Scientist: The target is the LPS-assembly lipoprotein from Rhodospirillales.

Target sequence: MGWPGTVGRRSLLGMLPALLAGCGFQPLYGSGRGGPAATPEMAQISIPPIPDRAGQMLRNELRDRLVPTGLPDKPRWRLDVSFKETKNDLVILRDATATFAKYVGDAKWVLVDLATDAPATKGQSRRIASYSISSSEFASLQAEEDARRRVVTGIAEDIRLRLGLFFKRGG

Starting minibinder: DSALEKLVKAAKEEPDQGVMALVIYLDLQGYSIEKAIELMKEVAKKNKEKVLKGLRDVLKAFEDDPNMVRLVERIIEAVEAQ

The two are predicted to dock like this:
Amino acid sequence: MGWPGTVGRRSLLGMLPALLAGCGFQPLYGSGRGGPAATPEMAQISIPPIPDRAGQMLRNELRDRLVPTGLPDKPRWRLDVSFKETKNDLVILRDATATFAKYVGDAKWVLVDLATDAPATKGQSRRIASYSISSSEFASLQAEEDARRRVVTGIAEDIRLRLGLFFKRGG
Amino acid sequence: DSALEKLVKAAKEEPDQGVMALVIYLDLQGYSIEKAIELMKEVAKKNKEKVLKGLRDVLKAFEDDPNMVRLVERIIEAVEAQ
Repeated sequence: MGWPGTVGRRSLLGMLPALLAGCGFQPLYGSGRGGPAATPEMAQISIPPIPDRAGQMLRNELRDRLVPTGLPDKPRWRLDVSFKETKNDLVILRDATATFAKYVGDAKWVLVDLATDAPATKGQSRRIASYSISSSEFASLQAEEDARRRVVTGIAEDIRLRLGLFFKRGG
Repeated sequence: DSALEKLVKAAKEEPDQGVMALVIYLDLQGYSIEKAIELMKEVAKKNKEKVLKGLRDVLKAFEDDPNMVRLVERIIEAVEAQ
């Protein structure tokens, strides 16, 4: 099918401007999962400690995504985060042996503008991961840890995306 | 509850930022209004004004959340009364 000879090359009346989309879409370059790259506003976010090991893990993932160049000397923003983790068995064999479990992470957060000392935006992110429980205690602990990491990483990305949208609109 | 103890300590020591995190945690965990009031009255003993400011910040952040508004308004009322 020699389509180029019949339609494309000489009779593309309104389609040529579409090629100029690159000029208007500089942010499109490198626009993987995260949308626009980290903004200068994100680099000015401070994140107070989040209690417990899972909270510390979430804080580290957030810092890696928002402030990759290190902590700001004089932050413009404070991101307050609370995190709740829950572990539940999903399936119990008829001999009362649990086979699968569910790890649930739930984060609620507020971005505070330190220049006005007032909240600017807020959100909540909830993620779930299943993992298998085996007769090996070590293998079960590793599966739980992997599930926790998947959930915490996903929550960190959810928060980054919401902050990116916030700063894009008004920040 | 180890996270609660750490958050209460932080809110007592630095109410300016600790109250927000504590109230969000109490809501997220589903604590009763009565228990939340008890905790926040204790937190407020050291610096009532800063705790009330933090509580008003929570109201502003969550003004579209009726359950949070109800929770925080009850806490403010109790803290102001002591």

All structures and outcomes here are computed, and none is measured.

The first round is K60R/F62W. The binder's Lys60 rests against target Pro119, and its Phe62 against target Lys108, Val110 and Lys122. What happens?

Colleague: The pair ranks far higher and becomes the working design. The binder settles a little differently, with Arg60 still on Pro119 and Trp62 against Lys108 and Lys122. A broader ring may cover those lysines' hydrocarbon stems better, but neither substitution can be credited alone.

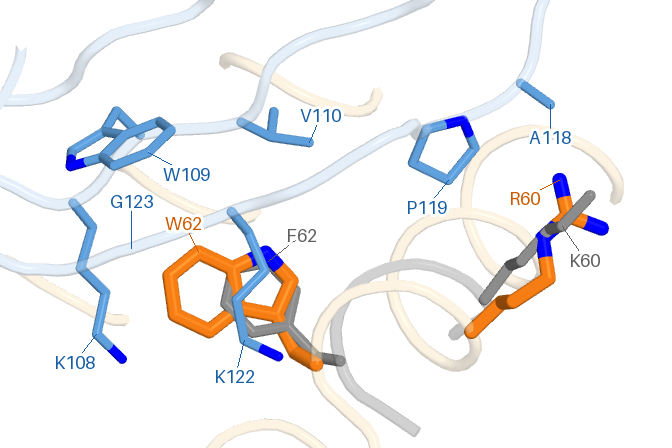
K60R/F62W near target Lys108, Val110, Pro119 and Lys122, with old side chains gray, new ones orange and target residues blue. In every panel, a dashed line is a polar contact in that particular model; a bond that most other predictions lack is treated as absent in the text.

Scientist: What about Q17S, in a binder loop where glutamine touches target Arg78?

Colleague: It is predicted to impair binding greatly. Serine still touches Arg78, so the contacts don't explain the size of the loss. Gln17 stays.

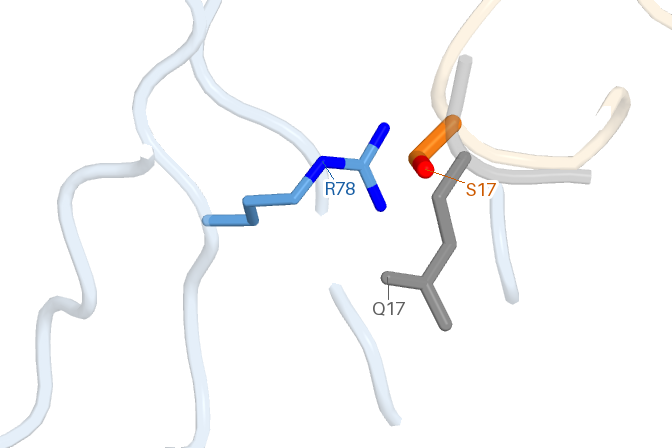
Q17S beside target Arg78.

Scientist: Next is I24L, in the binder's second helix. Ile24 lies against target Asp80, Val81 and Ser82.

Colleague: That ranks much higher and is carried forward. Leu24 meets Lys108 and Trp109 on another target strand. Binder Lys6 gains contact with target Pro51 and a salt bridge to Asp52, while binder Ala21 gains a backbone hydrogen bond to Ser82. Leucine branches farther from the backbone, which may seat the helix better.

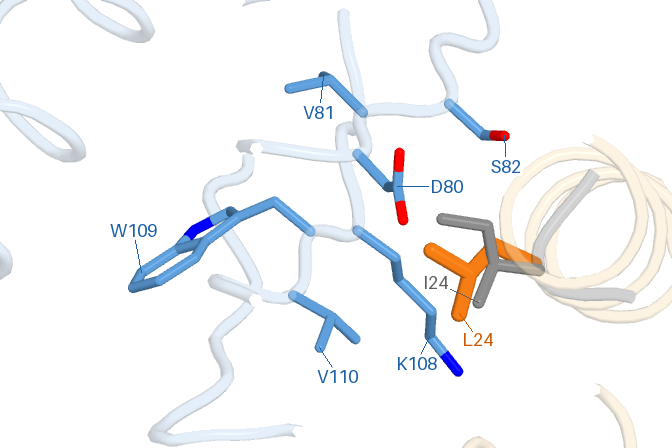
I24L with target Asp80, Val81, Ser82, Lys108, Trp109 and Val110.

Scientist: And R60H/W62M? Binder Arg60 touches target Pro119, and Trp62 now touches Lys108, Val110, Lys122 and Gly123.

Colleague: The ranking falls steeply, so both are discarded. The binder docks differently: His60 has no consistent partner, and Met62 lies by target Ile128, Ala129 and Ser130. The larger residues may help hold the original placement, though their roles can't be separated.

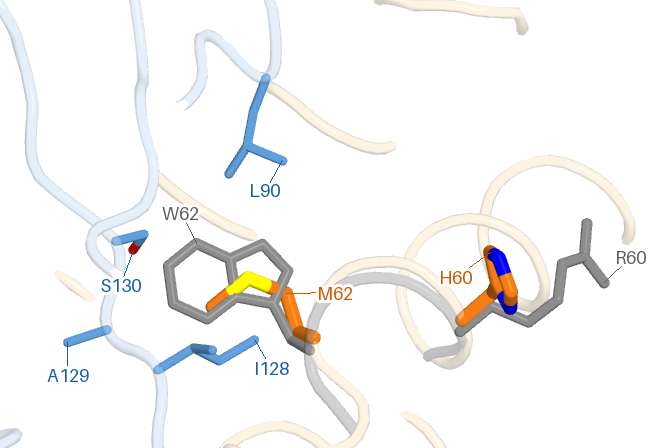
R60H/W62M near target Leu90, Ile128, Ala129 and Ser130, with the old binder overlaid on the new pose.

Scientist: In the binder's first helix, Leu7 leans on target Pro51. How does L7Q fare?

Colleague: Far lower than the working design, so leucine stays. Gln7 still reaches Pro51, but despite gains elsewhere, the Lys6 contacts and Ala21's hydrogen bond disappear. A polar amide is probably a poor partner for proline's nonpolar ring.

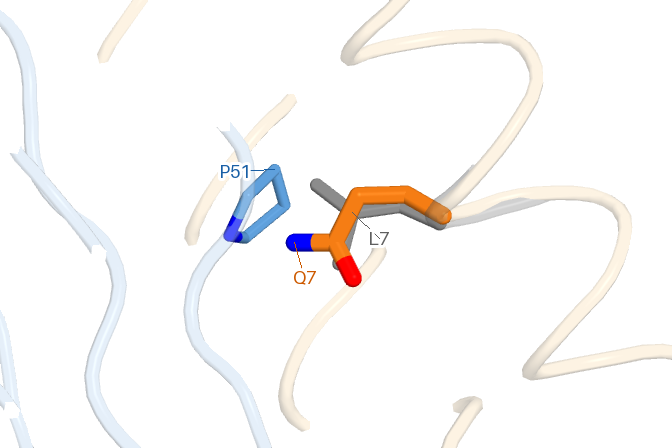
L7Q beside target Pro51.

Scientist: Then K53N, in the fourth helix. Binder Lys53 forms a salt bridge with target Asp117 and hydrogen-bonds to its backbone.

Colleague: The prediction is a large impairment of binding, and we keep lysine. The variant can't be placed reliably. Asparagine is short and neutral, so it likely loses both the reach and the charge pairing.

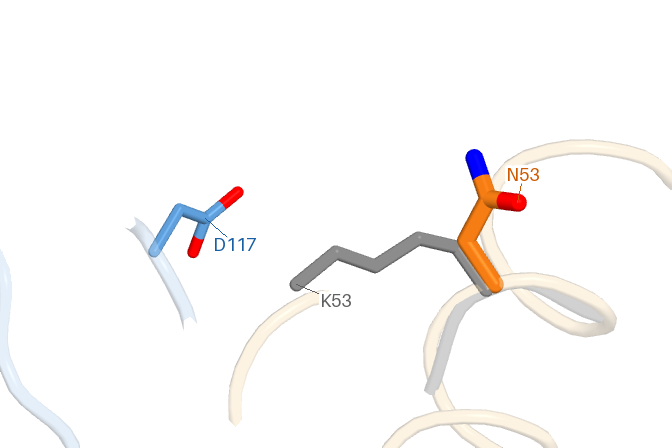
K53N near target Asp117, with the variant overlaid on the earlier pose.

Scientist: What does A3K/K53H do? Binder Ala3 touches target Pro51, and Lys53 pairs with Asp117.

Colleague: It ranks far lower and is set aside. The binder takes up another position, with Lys3 against target Thr97 and Ala98 and hydrogen-bonded to Thr97's backbone. His53 finds no lasting contact. Either substitution could be responsible.

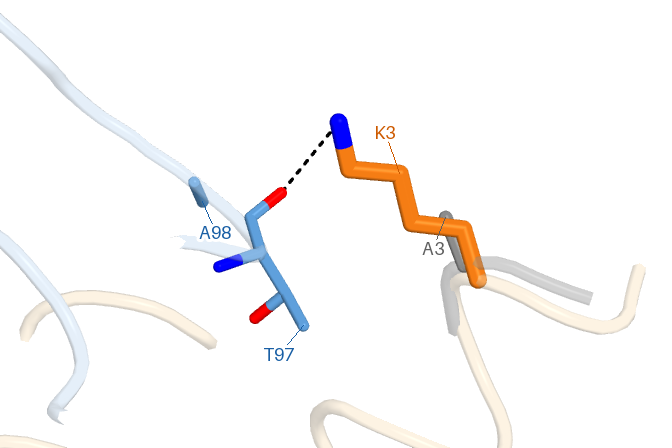
A3K near target Thr97 and Ala98, with the old binder overlaid on the new pose.

Scientist: Binder Asp27, in the second helix, makes a salt bridge with target Lys108. What comes of D27S?

Colleague: The ranking is essentially unchanged, and Asp27 remains. Serine hydrogen-bonds to Lys108, and binder Leu24 picks up Val110. A neutral polar partner appears sufficient here.

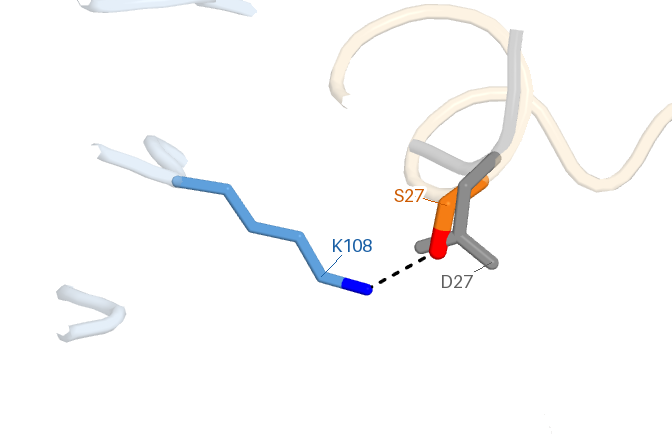
D27S beside target Lys108.

Scientist: Now D57E, where the aspartate on the binder's fourth helix sits against target Pro119.

Colleague: This is predicted to impair binding severely, so it is dropped. No dependable placement emerges. The charge is the same, so the extra length may be the problem, but the contacts don't establish that.

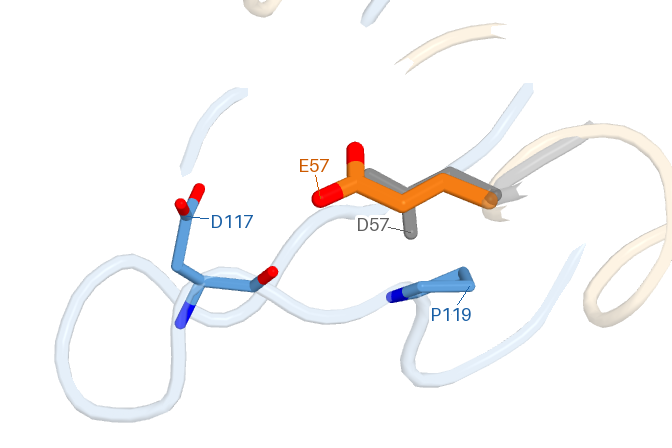
D57E near target Asp117 and Pro119, with the variant overlaid on the earlier pose.

Scientist: How about L24A? Binder Leu24 contacts target Lys108 and Trp109.

Colleague: Alanine ranks far below leucine, which stays. The binder's position becomes uncertain, plausibly because a lone methyl group can't fill the space against the target's strands.

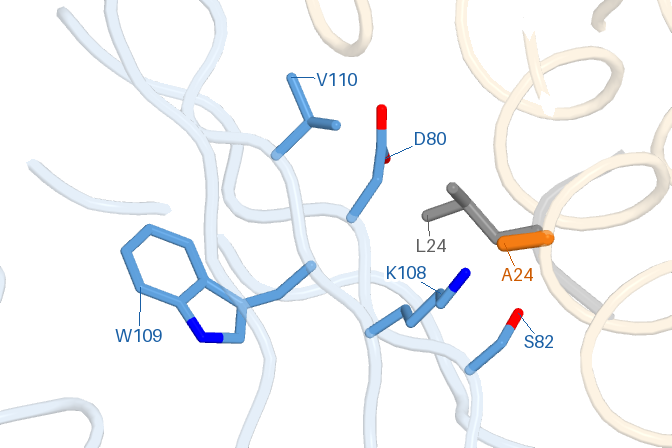
L24A near target Asp80, Ser82, Lys108, Trp109 and Val110, with the variant overlaid on the earlier pose.

Scientist: Next comes A61E/M68Q. Binder Ala61 nestles against target Val110 and Pro119, with a backbone hydrogen bond to Lys122. Met68, in the fifth helix, only grazes Lys108.

Colleague: Together they rank much lower, and neither is kept. There is no trustworthy docked structure. Glutamate may be too large and charged for alanine's nonpolar niche, but M68Q could also contribute.

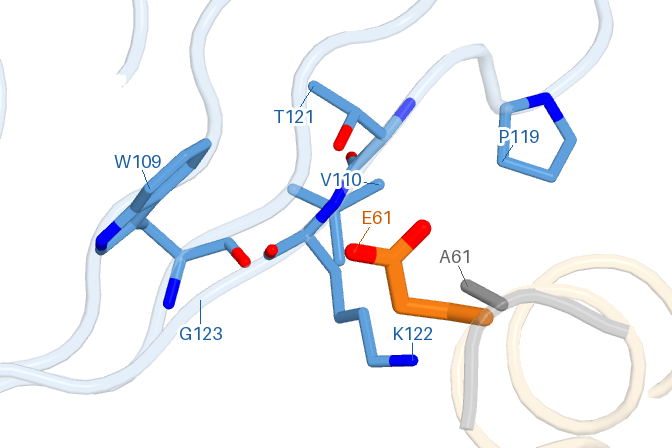
A61E near target Trp109, Val110, Pro119 and Lys122, with the variant overlaid on the earlier pose.

Scientist: And L28P, in the second helix? Binder Leu28 spans target Ser82, Phe83, Lys84, Asp106, Ala107 and Lys108.

Colleague: Predicted binding is heavily impaired, so Leu28 remains. Pro28 makes no persistent contact. Though other contacts appear, binder Ala21 loses its bond to Ser82, Gln29 leaves Lys84, and Trp62 leaves Val110. Proline lacks leucine's reach and a backbone NH, so it may also distort the helix.

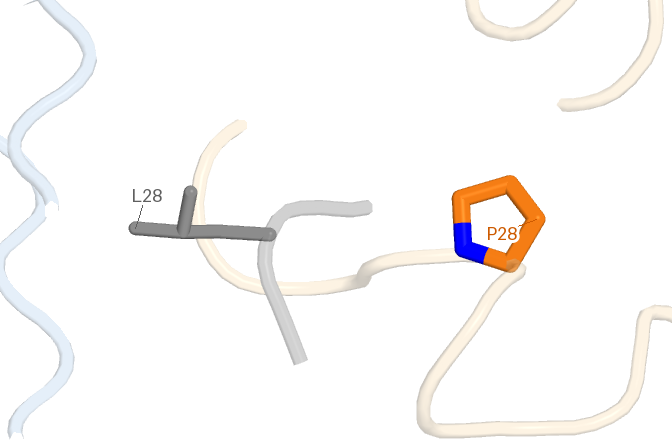
L28P with the old binder overlaid on the new pose and no target residue near enough to draw.

Scientist: What about L7Y, replacing the binder leucine that touches target Pro51?

Colleague: It ranks higher and joins the working design. Tyr7 keeps Pro51, reaches Ser82 and hydrogen-bonds to Phe83's backbone. Binder Asp16 gains a backbone hydrogen bond to Arg78, Gln17 meets Pro48, and Met20 trades Asp80 for Val112, while Ala3 leaves Pro51. Unlike glutamine, tyrosine seems to keep a nonpolar face on the proline while extending a polar tip to the strand.

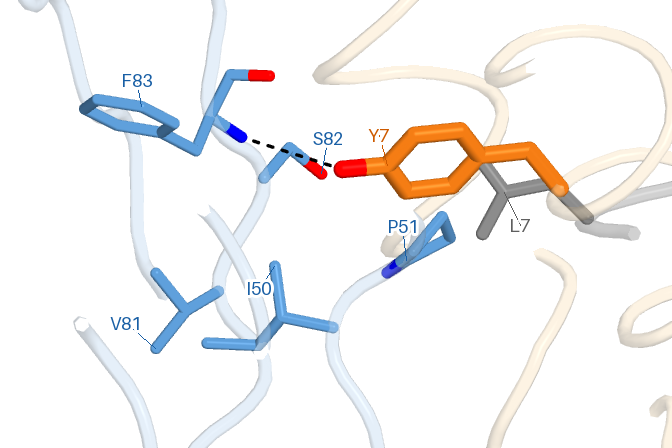
L7Y with target Ile50, Pro51, Val81, Ser82 and Phe83.

Scientist: Then K53H by itself, at the binder lysine that bonds to target Asp117's side chain and backbone.

Colleague: It ranks far lower, with no reliable binding arrangement, and lysine is retained. Histidine, like asparagine, is shorter and mostly uncharged, which suggests this site needs a long, positive side chain.

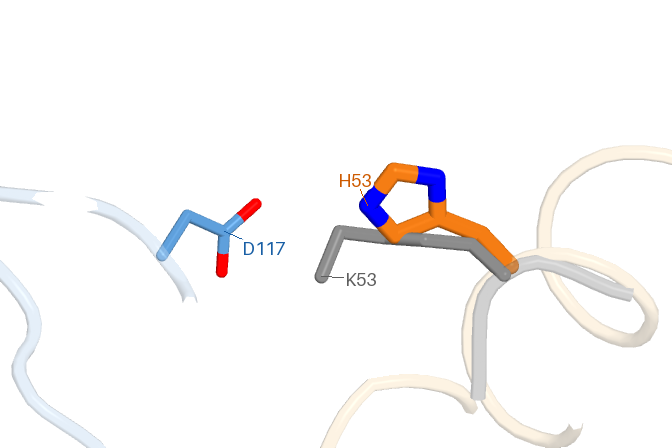
K53H near target Asp117, with the variant overlaid on the earlier pose.

Scientist: And L24F, where binder Leu24 lies against target Lys108 and Trp109?

Colleague: It ranks about level, so leucine stays. Phe24 adds Ser82 and Val110, and binder Met68 meets Lys108, but Met20 loses Val112 and Ala61 loses Val110. The ring appears to fit, with gains and losses offsetting each other.

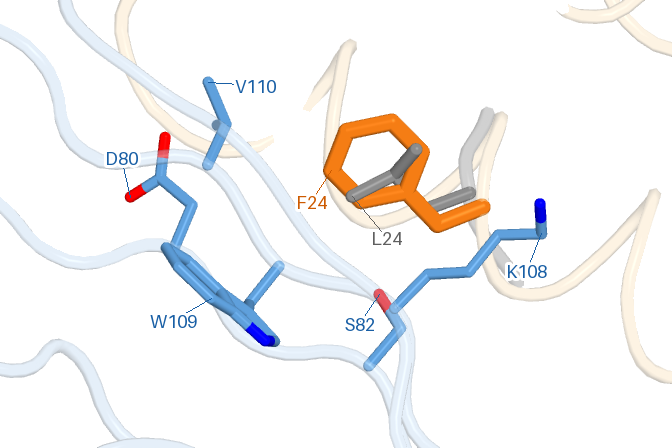
L24F with target Asp80, Ser82, Lys108, Trp109 and Val110.

Scientist: Which design is best overall?

Colleague: The one carrying L7Y/I24L/K60R/F62W. It ranks far above the start, and its interface is predicted with confidence.

Final sequence: DSALEKYVKAAKEEPDQGVMALVLYLDLQGYSIEKAIELMKEVAKKNKEKVLKGLRDVLRAWEDDPNMVRLVERIIEAVEAQ

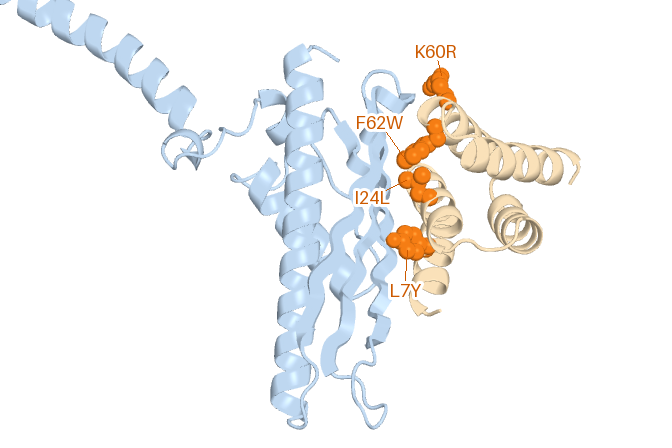
The final complex, with the target pale blue, the binder pale orange and the side chains of L7Y/I24L/K60R/F62W as orange spheres.

Scientist: So what does this target want from a binder?

Colleague: The predictions favor nonpolar side chains across its strands: leucine or phenylalanine at binder position 24, against target Lys108 and Trp109, and leucine at 28, spanning Ser82 to Lys84 and Asp106 to Lys108. They favor tyrosine at 7, linking target Pro51 to Phe83's backbone, and lysine at 53 for Asp117. Binder Gln17 by target Arg78 and Asp57 by Pro119 are worth keeping, while 27 accepts aspartate or serine. Arg60 with Trp62 is favored as a pair, and the case for a small residue at 61 also rests on a paired change.

They disfavor glutamine at 7, serine at 17, alanine or isoleucine at 24, proline at 28, asparagine or histidine at 53, and glutamate at 57. Even swaps between similar side chains can matter greatly in these models.